# Mutating a minibinder against an Arthrobacter YlxR family protein

The target is a YlxR family protein from Arthrobacter: MALEWIGLMSLRHQPVRTCIGCRGRDDQANLVRWSAVNHGGVSVAEVDLRRRLMGRGAWLHPRPSCVELALKRKAFNRAFRGAVDTRGVEHWLHTLQEVSTSEPPA

The starting minibinder is: NKEKKFKKFVNFIVKEAKALYLALIYELKKGPLSEKEIDEIAEEFWDLYIRKGGSEKLNISKKEFRKFFKRFVKALKKEIKKKKKKKNQ

Computed backbone of the complex, before any changes:
């Protein structure tokens, strides 16, 4: 009984992560995980939607203000301890701005 | 009925799984996803649905969830294509 309730409680409590943009802590369900993936010797920041990429993850709120802060502060370089290509993050910023004016599909 | 459940599913995606939803849009805009990739992403949404107590709130089975997710992705691809045409005009 007690172990079953602890298990249920653990499943309902999401891990808390720090957003690399605003530095705020939040439920990881409200954040997007980014990973550094090697492409021909270049480390590239990519969304880890499937959460199967190994290594250090960087968590970021999917809102323009947090993305802009992360880019301005070179937070991806700090999180991955090295130079990281963030052009994908810039494209994501554009996507976030577009979706804020859209309705979900029926 | 099926349509009522689908509306509840969409509400979950947009309100409770917003971060994953916004990431999905980005991945779909990058290019086509394989069926395997879509299935793996569906599993992430399903895991979140369960962790947020979805079976207690919405009563959507895993089988129904998977069907709804594929339907949702198809509709989302259509909306992305529509917006690309409008932007290019």

All structures and binding outcomes here are computed predictions, and none has been measured in an experiment.

## Leucine 20 to histidine and glutamate 37 to leucine

Problem: Binder Leu20 rests on target Leu49, and binder Glu37 forms a salt bridge with target Arg50. Do histidine and leucine in their places tighten or loosen the modelled complex?

Solution: They loosen it greatly, so the starting design remains the running best. His20 only grazes the target, and Leu37 touches Arg50 without pairing with its charge. Either loss could be responsible.

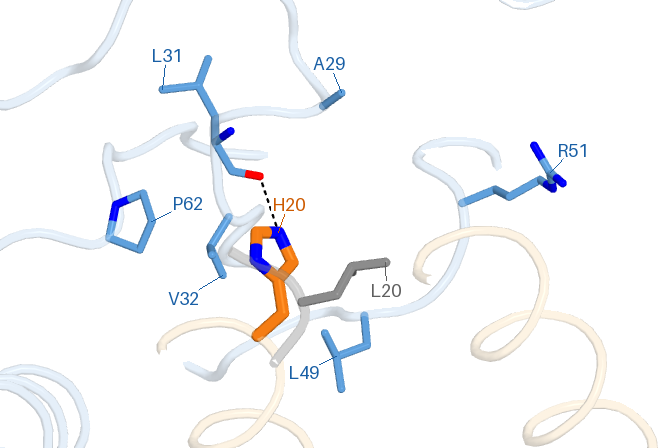
Leucine 20 to histidine near target Ala29, Leu31 and Leu49, with the old side chain gray, the new one orange and target residues blue. These views use one predicted model apiece and draw its polar contacts as dashes; the text goes by what most predictions agree on, which may be fewer bonds.

## Isoleucine 41 to phenylalanine and leucine 48 to tyrosine

Problem: Binder Ile41 lies against target Leu49 and Arg50, and binder Leu48 against target Ala29. Does making both aromatic impair predicted binding?

Solution: Yes, severely, and both mutations are dropped. The binder can no longer be placed reliably on the target, perhaps because one or both rings are too bulky.

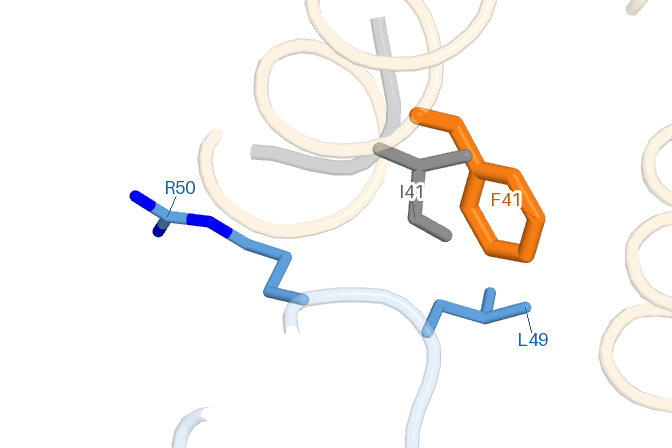
Isoleucine 41 to phenylalanine, with target Leu49 and Arg50.

## Lysine 29 to glutamate

Problem: Binder Lys29 touches target Thr95 and forms a salt bridge with target Glu98. Does reversing its charge do anything to predicted binding at all?

Solution: Yes, it strengthens it, and this mutant becomes the running best. Glu29 hydrogen bonds to target His91 and Thr95. Binder Tyr26 trades a hydrogen bond to target Gly88 for one to Glu46, and binder Leu22 gains a backbone hydrogen bond with target Trp92. These gains apparently outweigh the lost salt bridge.

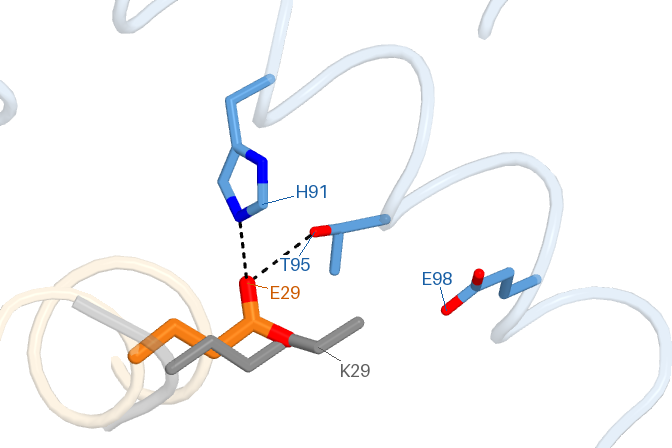
Lysine 29 to glutamate, with target His91, Thr95 and Glu98.

## Glutamate 27 to leucine

Problem: Binder Glu27 leans on target Leu49. Does a leucine here tighten or loosen the modelled complex?

Solution: Neither, so Glu27 stays. Leu27 reaches target Val47 as well as Leu49, but the added nonpolar contact brings no evident benefit.

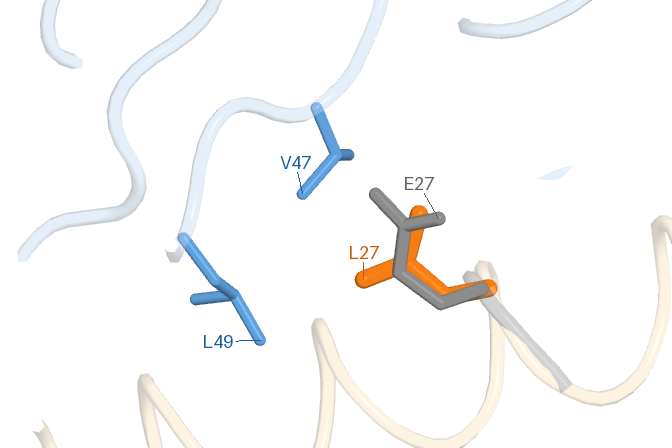
Glutamate 27 to leucine, with target Val47 and Leu49.

## Glutamate 29 to alanine and isoleucine 50 to alanine

Problem: Binder Glu29 hydrogen bonds to target His91 and Thr95, while binder Ile50 just brushes target Leu11. Does trimming both to alanine impair predicted binding?

Solution: Yes, and the mutant is set aside. Neither alanine holds a steady contact, and the hydrogen bonds to target Trp92 and Glu46 disappear. Undoing the gains that came with Glu29 is a likely cause, though losing Ile50 may contribute.

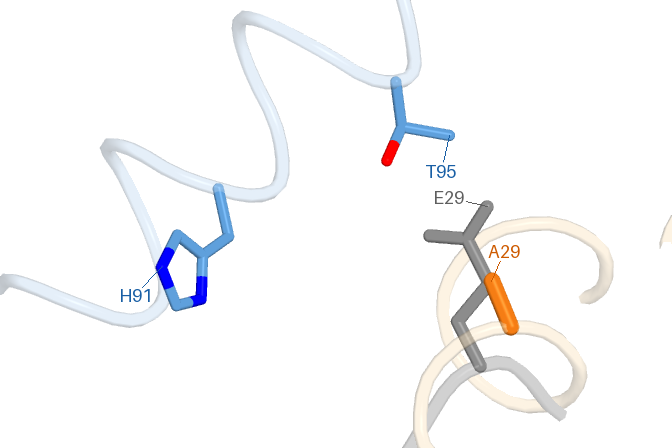
Glutamate 29 to alanine, with target His91 and Thr95.

## Leucine 22 to glutamate

Problem: Binder Leu22 nestles among target Pro62, Leu96 and Val99, with a backbone hydrogen bond to Trp92. Does glutamate here do anything to predicted binding?

Solution: Yes, it weakens it greatly, so Leu22 stays. Glu22 still touches Pro62 and Leu96 but loses Val99 and the Trp92 bond. Placing a charge in this nonpolar patch is probably costly.

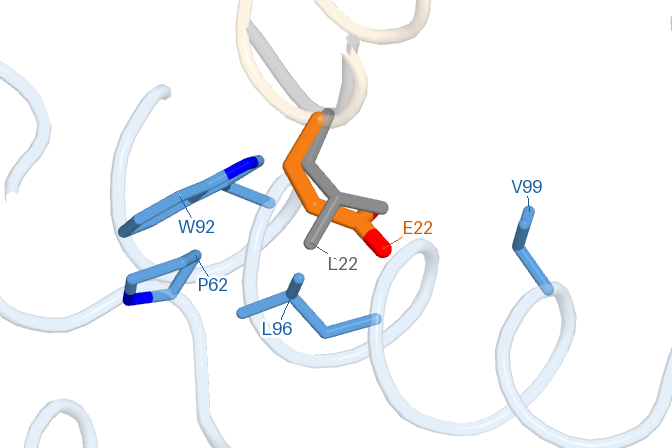
Leucine 22 to glutamate, with target Pro62, Trp92, Leu96 and Val99.

## Leucine 76 to alanine

Problem: Leu76, in the binder's fourth helix, sits against target Pro105. Does alanine tighten or loosen the computed complex?

Solution: It loosens it, so Leu76 is kept. Ala76 hardly reaches the proline, and hydrogen bonds to target Glu46, His91 and Trp92 are lost elsewhere. The larger side chain may help seat the whole binder.

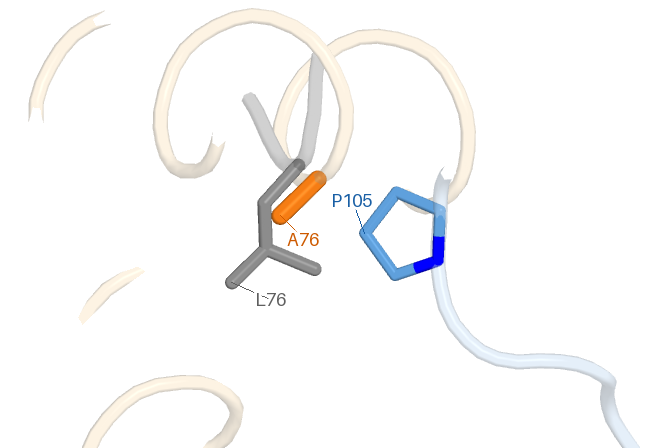
Leucine 76 to alanine, with target Pro105.

## Leucine 20 to valine and alanine 75 to arginine

Problem: Binder Leu20 contacts target Leu49, and binder Ala75 skims target Pro105. Does this pair of mutations impair predicted binding?

Solution: Yes, badly, and neither is kept. Val20 still touches Leu49, and Arg75 hydrogen bonds to the backbone of target Ala106. However, the bonds to target Trp92 and Glu46 vanish, and binder Glu29 comes close to the like-charged target Glu98. The binder seems to shift, and either mutation could be the cause.

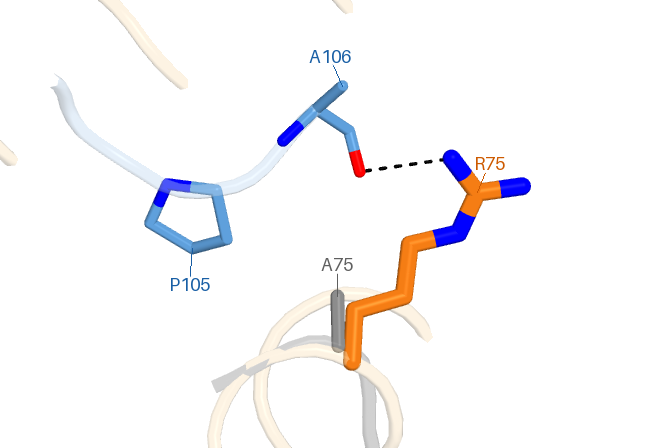
Alanine 75 to arginine, with target Pro105 and Ala106.

## Arginine 51 to leucine

Problem: Arg51, in the binder's second helix, touches target Ser10 and hydrogen bonds to Gln14. Does leucine change predicted binding at all?

Solution: Not really, and the running best stands. Leu51 makes only glancing contact with target Ser10, His13 and Gln14, which suggests that the arginine's hydrogen bond adds little.

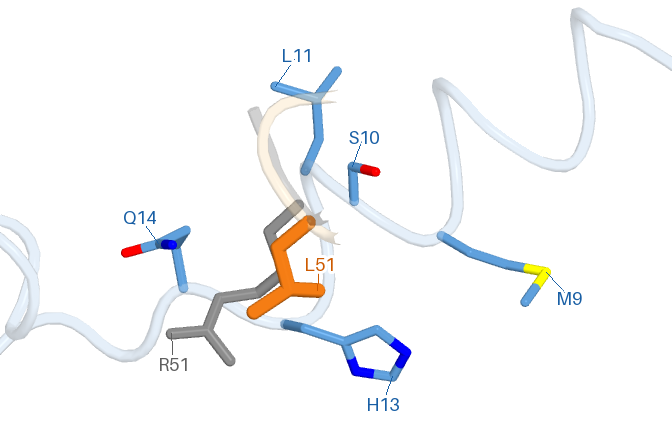
Arginine 51 to leucine, with target Ser10, His13 and Gln14.

## Arginine 51 to tyrosine

Problem: Tyrosine now replaces the same binder arginine beside target Ser10 and Gln14. Does it tighten or loosen the modelled complex?

Solution: Neither, so this mutant is not adopted. Tyr51 lies against target Leu11, Gln14 and Asp27 and hydrogen bonds to Asp27, apparently an even exchange for the old contacts.

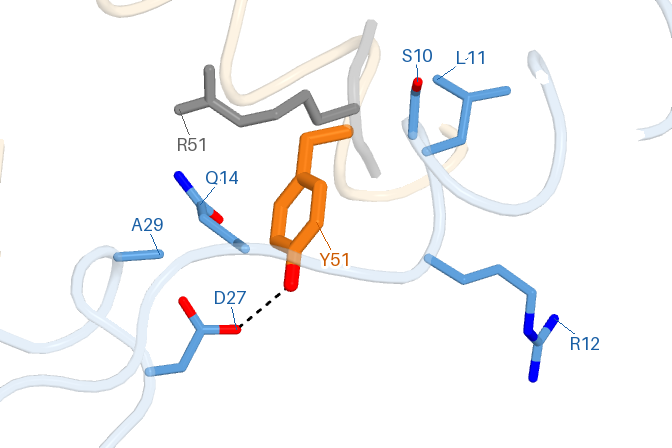
Arginine 51 to tyrosine, with target Leu11, Gln14 and Asp27.

## Leucine 24 to arginine and lysine 87 to arginine

Problem: Binder Leu24 lightly touches target Leu49, and binder Lys87 forms a salt bridge with target Glu98. Does arginine at both positions impair predicted binding?

Solution: Yes, severely, and both are discarded. No dependable bound arrangement emerges. A new charge near the nonpolar Leu49 seems more suspect than the conservative change at 87, but neither is tested alone.

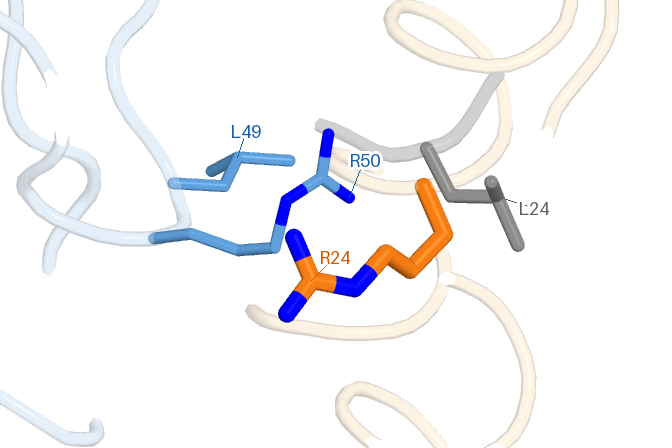
Leucine 24 to arginine, with target Leu49 and Arg50.

## Leucine 22 to tyrosine

Problem: Binder Leu22 occupies the patch formed by target Pro62, Leu96 and Val99. Does tyrosine do anything to predicted binding?

Solution: Yes, it weakens it and is dropped. Tyr22 keeps the leucine's contacts and also presses against target Trp92, so the contacts alone do not explain the loss. Its rigid ring or polar hydroxyl may fit poorly.

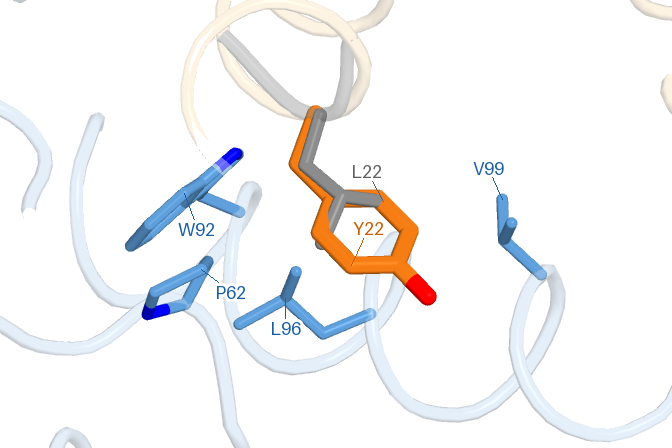
Leucine 22 to tyrosine, with target Pro62, Trp92, Leu96 and Val99.

## Leucine 22 to methionine and arginine 51 to tyrosine

Problem: Binder Leu22 meets target Pro62, Leu96 and Val99, while binder Arg51 meets target Ser10 and Gln14. Do these mutations together tighten or loosen the modelled complex?

Solution: They tighten it, and both join Glu29 in the running best. Met22 extends its side-chain contacts to target Trp92 and Thr95. Tyr51 spreads over target Leu11, Arg12 and Gln14 and hydrogen bonds to Asp27, while binder Lys18 gains a hydrogen bond to the Pro62 backbone. Since Tyr51 alone is neutral, the flexible methionine probably drives the gain, though it may need the tyrosine.

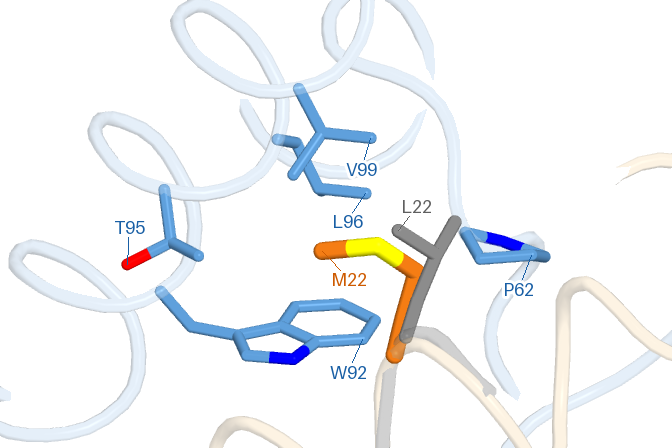
Leucine 22 to methionine, with target Pro62, Trp92, Thr95, Leu96 and Val99.

## Glutamate 56 to isoleucine

Problem: Glu56, in the binder's third helix, has no lasting contact with the target. Does isoleucine impair predicted binding?

Solution: No, it is left intact, but without a gain Glu56 stays. Ile56 also fails to engage the target, and contacts lost by binder Leu20 and Tyr51 carry no apparent cost.

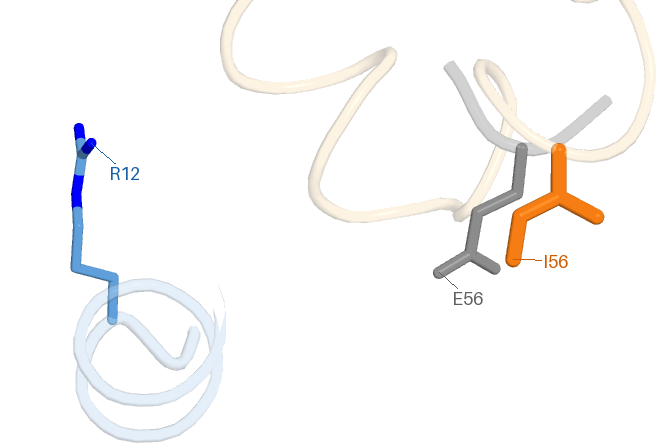
Glutamate 56 to isoleucine, with target Arg12.

## Lysine 18 to arginine

Problem: Binder Lys18 rests on target Pro62 and hydrogen bonds to its backbone. Does arginine do anything to predicted binding?

Solution: Not really, so Lys18 remains. Arg18 makes the same contacts, suggesting that either long, positive side chain serves.

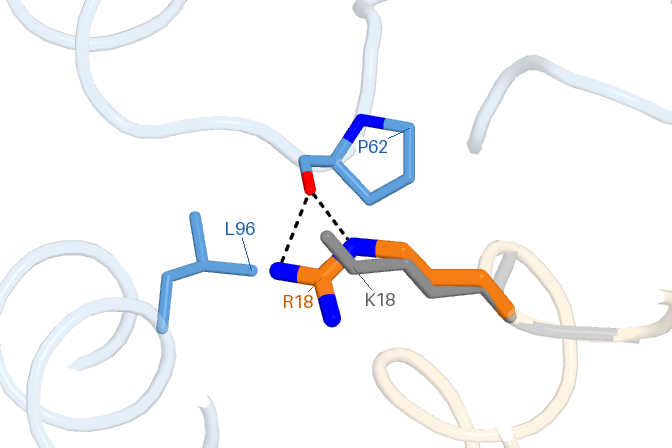
Lysine 18 to arginine, with target Pro62 and Leu96.

## Glutamate 27 to arginine

Problem: Binder Glu27 lies against target Leu49. Does reversing its charge tighten or loosen the computed complex?

Solution: It loosens it greatly, and Glu27 is kept. Arg27 still touches Leu49, but binder Phe6 and Val10 lose target Ala106 and Pro104, and binder Lys18 loses its hydrogen bond. Because leucine is tolerated here, arginine's positive charge or length may be displacing the binder.

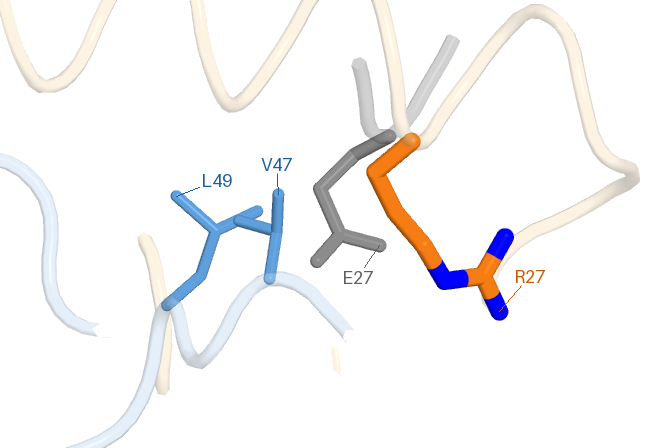
Glutamate 27 to arginine, with target Val47 and Leu49.

## Methionine 22 to phenylalanine

Problem: Binder Met22 fits among target Pro62, Trp92, Thr95, Leu96 and Val99. Does phenylalanine impair predicted binding?

Solution: Yes, so Met22 stays. Phe22 misses Thr95, and binder Lys18 lets go of Pro62. As this ring has no hydroxyl, bulk and stiffness are the likelier trouble with both aromatics.

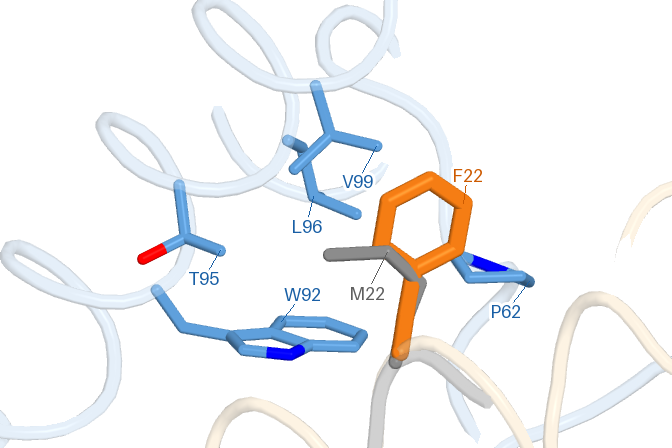
Methionine 22 to phenylalanine, with target Pro62, Trp92, Thr95, Leu96 and Val99.

## Glutamate 79 to glycine

Problem: Binder Glu79 only grazes target Pro105. Does removing its side chain do anything to predicted binding?

Solution: Not really, and the running best is unchanged. Gly79 has no stable target contact, but there was probably little to lose.

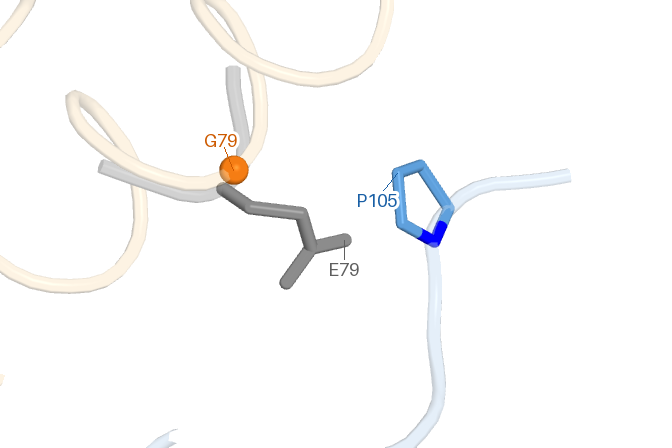
Glutamate 79 to glycine, with target Pro105.

## Phenylalanine 6 to leucine

Problem: Phe6, early in the binder's first helix, touches target Ala106. Does leucine tighten or loosen the modelled complex?

Solution: Neither, so Phe6 is retained. Leu6 no longer holds on to the target, suggesting that this contact is dispensable.

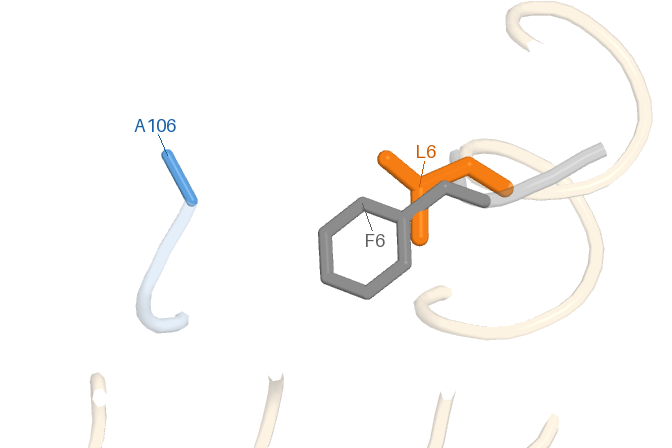
Phenylalanine 6 to leucine, with target Ala106.

## What this target wants from a binder

The best design overall carries lysine 29 to glutamate, leucine 22 to methionine and arginine 51 to tyrosine. It is predicted to bind far better than the starting design, with a confidently modelled interface.

Its sequence is: NKEKKFKKFVNFIVKEAKALYMALIYELEKGPLSEKEIDEIAEEFWDLYIYKGGSEKLNISKKEFRKFFKRFVKALKKEIKKKKKKKNQ

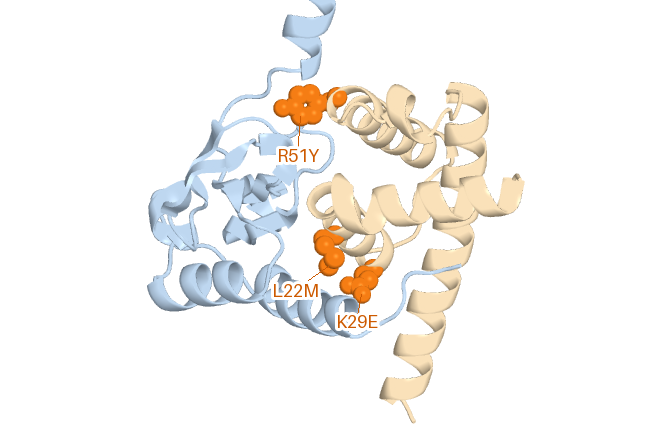
The final complex, with the target pale blue, the binder pale orange and the side chains that differ from the start as orange spheres.

The predictions favor an interface centered on the binder's first helix. Position 22 wants a flexible, nonpolar side chain for the patch around target Pro62, Trp92 and Leu96. Methionine, tested alongside Tyr51, does best, leucine serves, and aromatic rings or a negative charge do worse. Position 29 favors glutamate, which hydrogen bonds to target His91, while nearby binder Tyr26 reaches target Trp34, Glu46 and Trp92.

Around target Leu49 and Arg50, the predictions favor keeping the binder's aliphatic Leu20, Leu24 and Ile41 and its salt-bridging Glu37, although that evidence comes only from double mutants. At binder position 76, leucine suits target Pro105 better than alanine does. Binder positions 6, 18, 51, 56 and 79 tolerate the substitutions tried.

The changes to avoid are arginine at 27, glutamate or an aromatic ring at 22, a shortened side chain at 76 and, less certainly, other new charge or bulk near target Leu49. Extra contacts alone do not guarantee better predicted binding.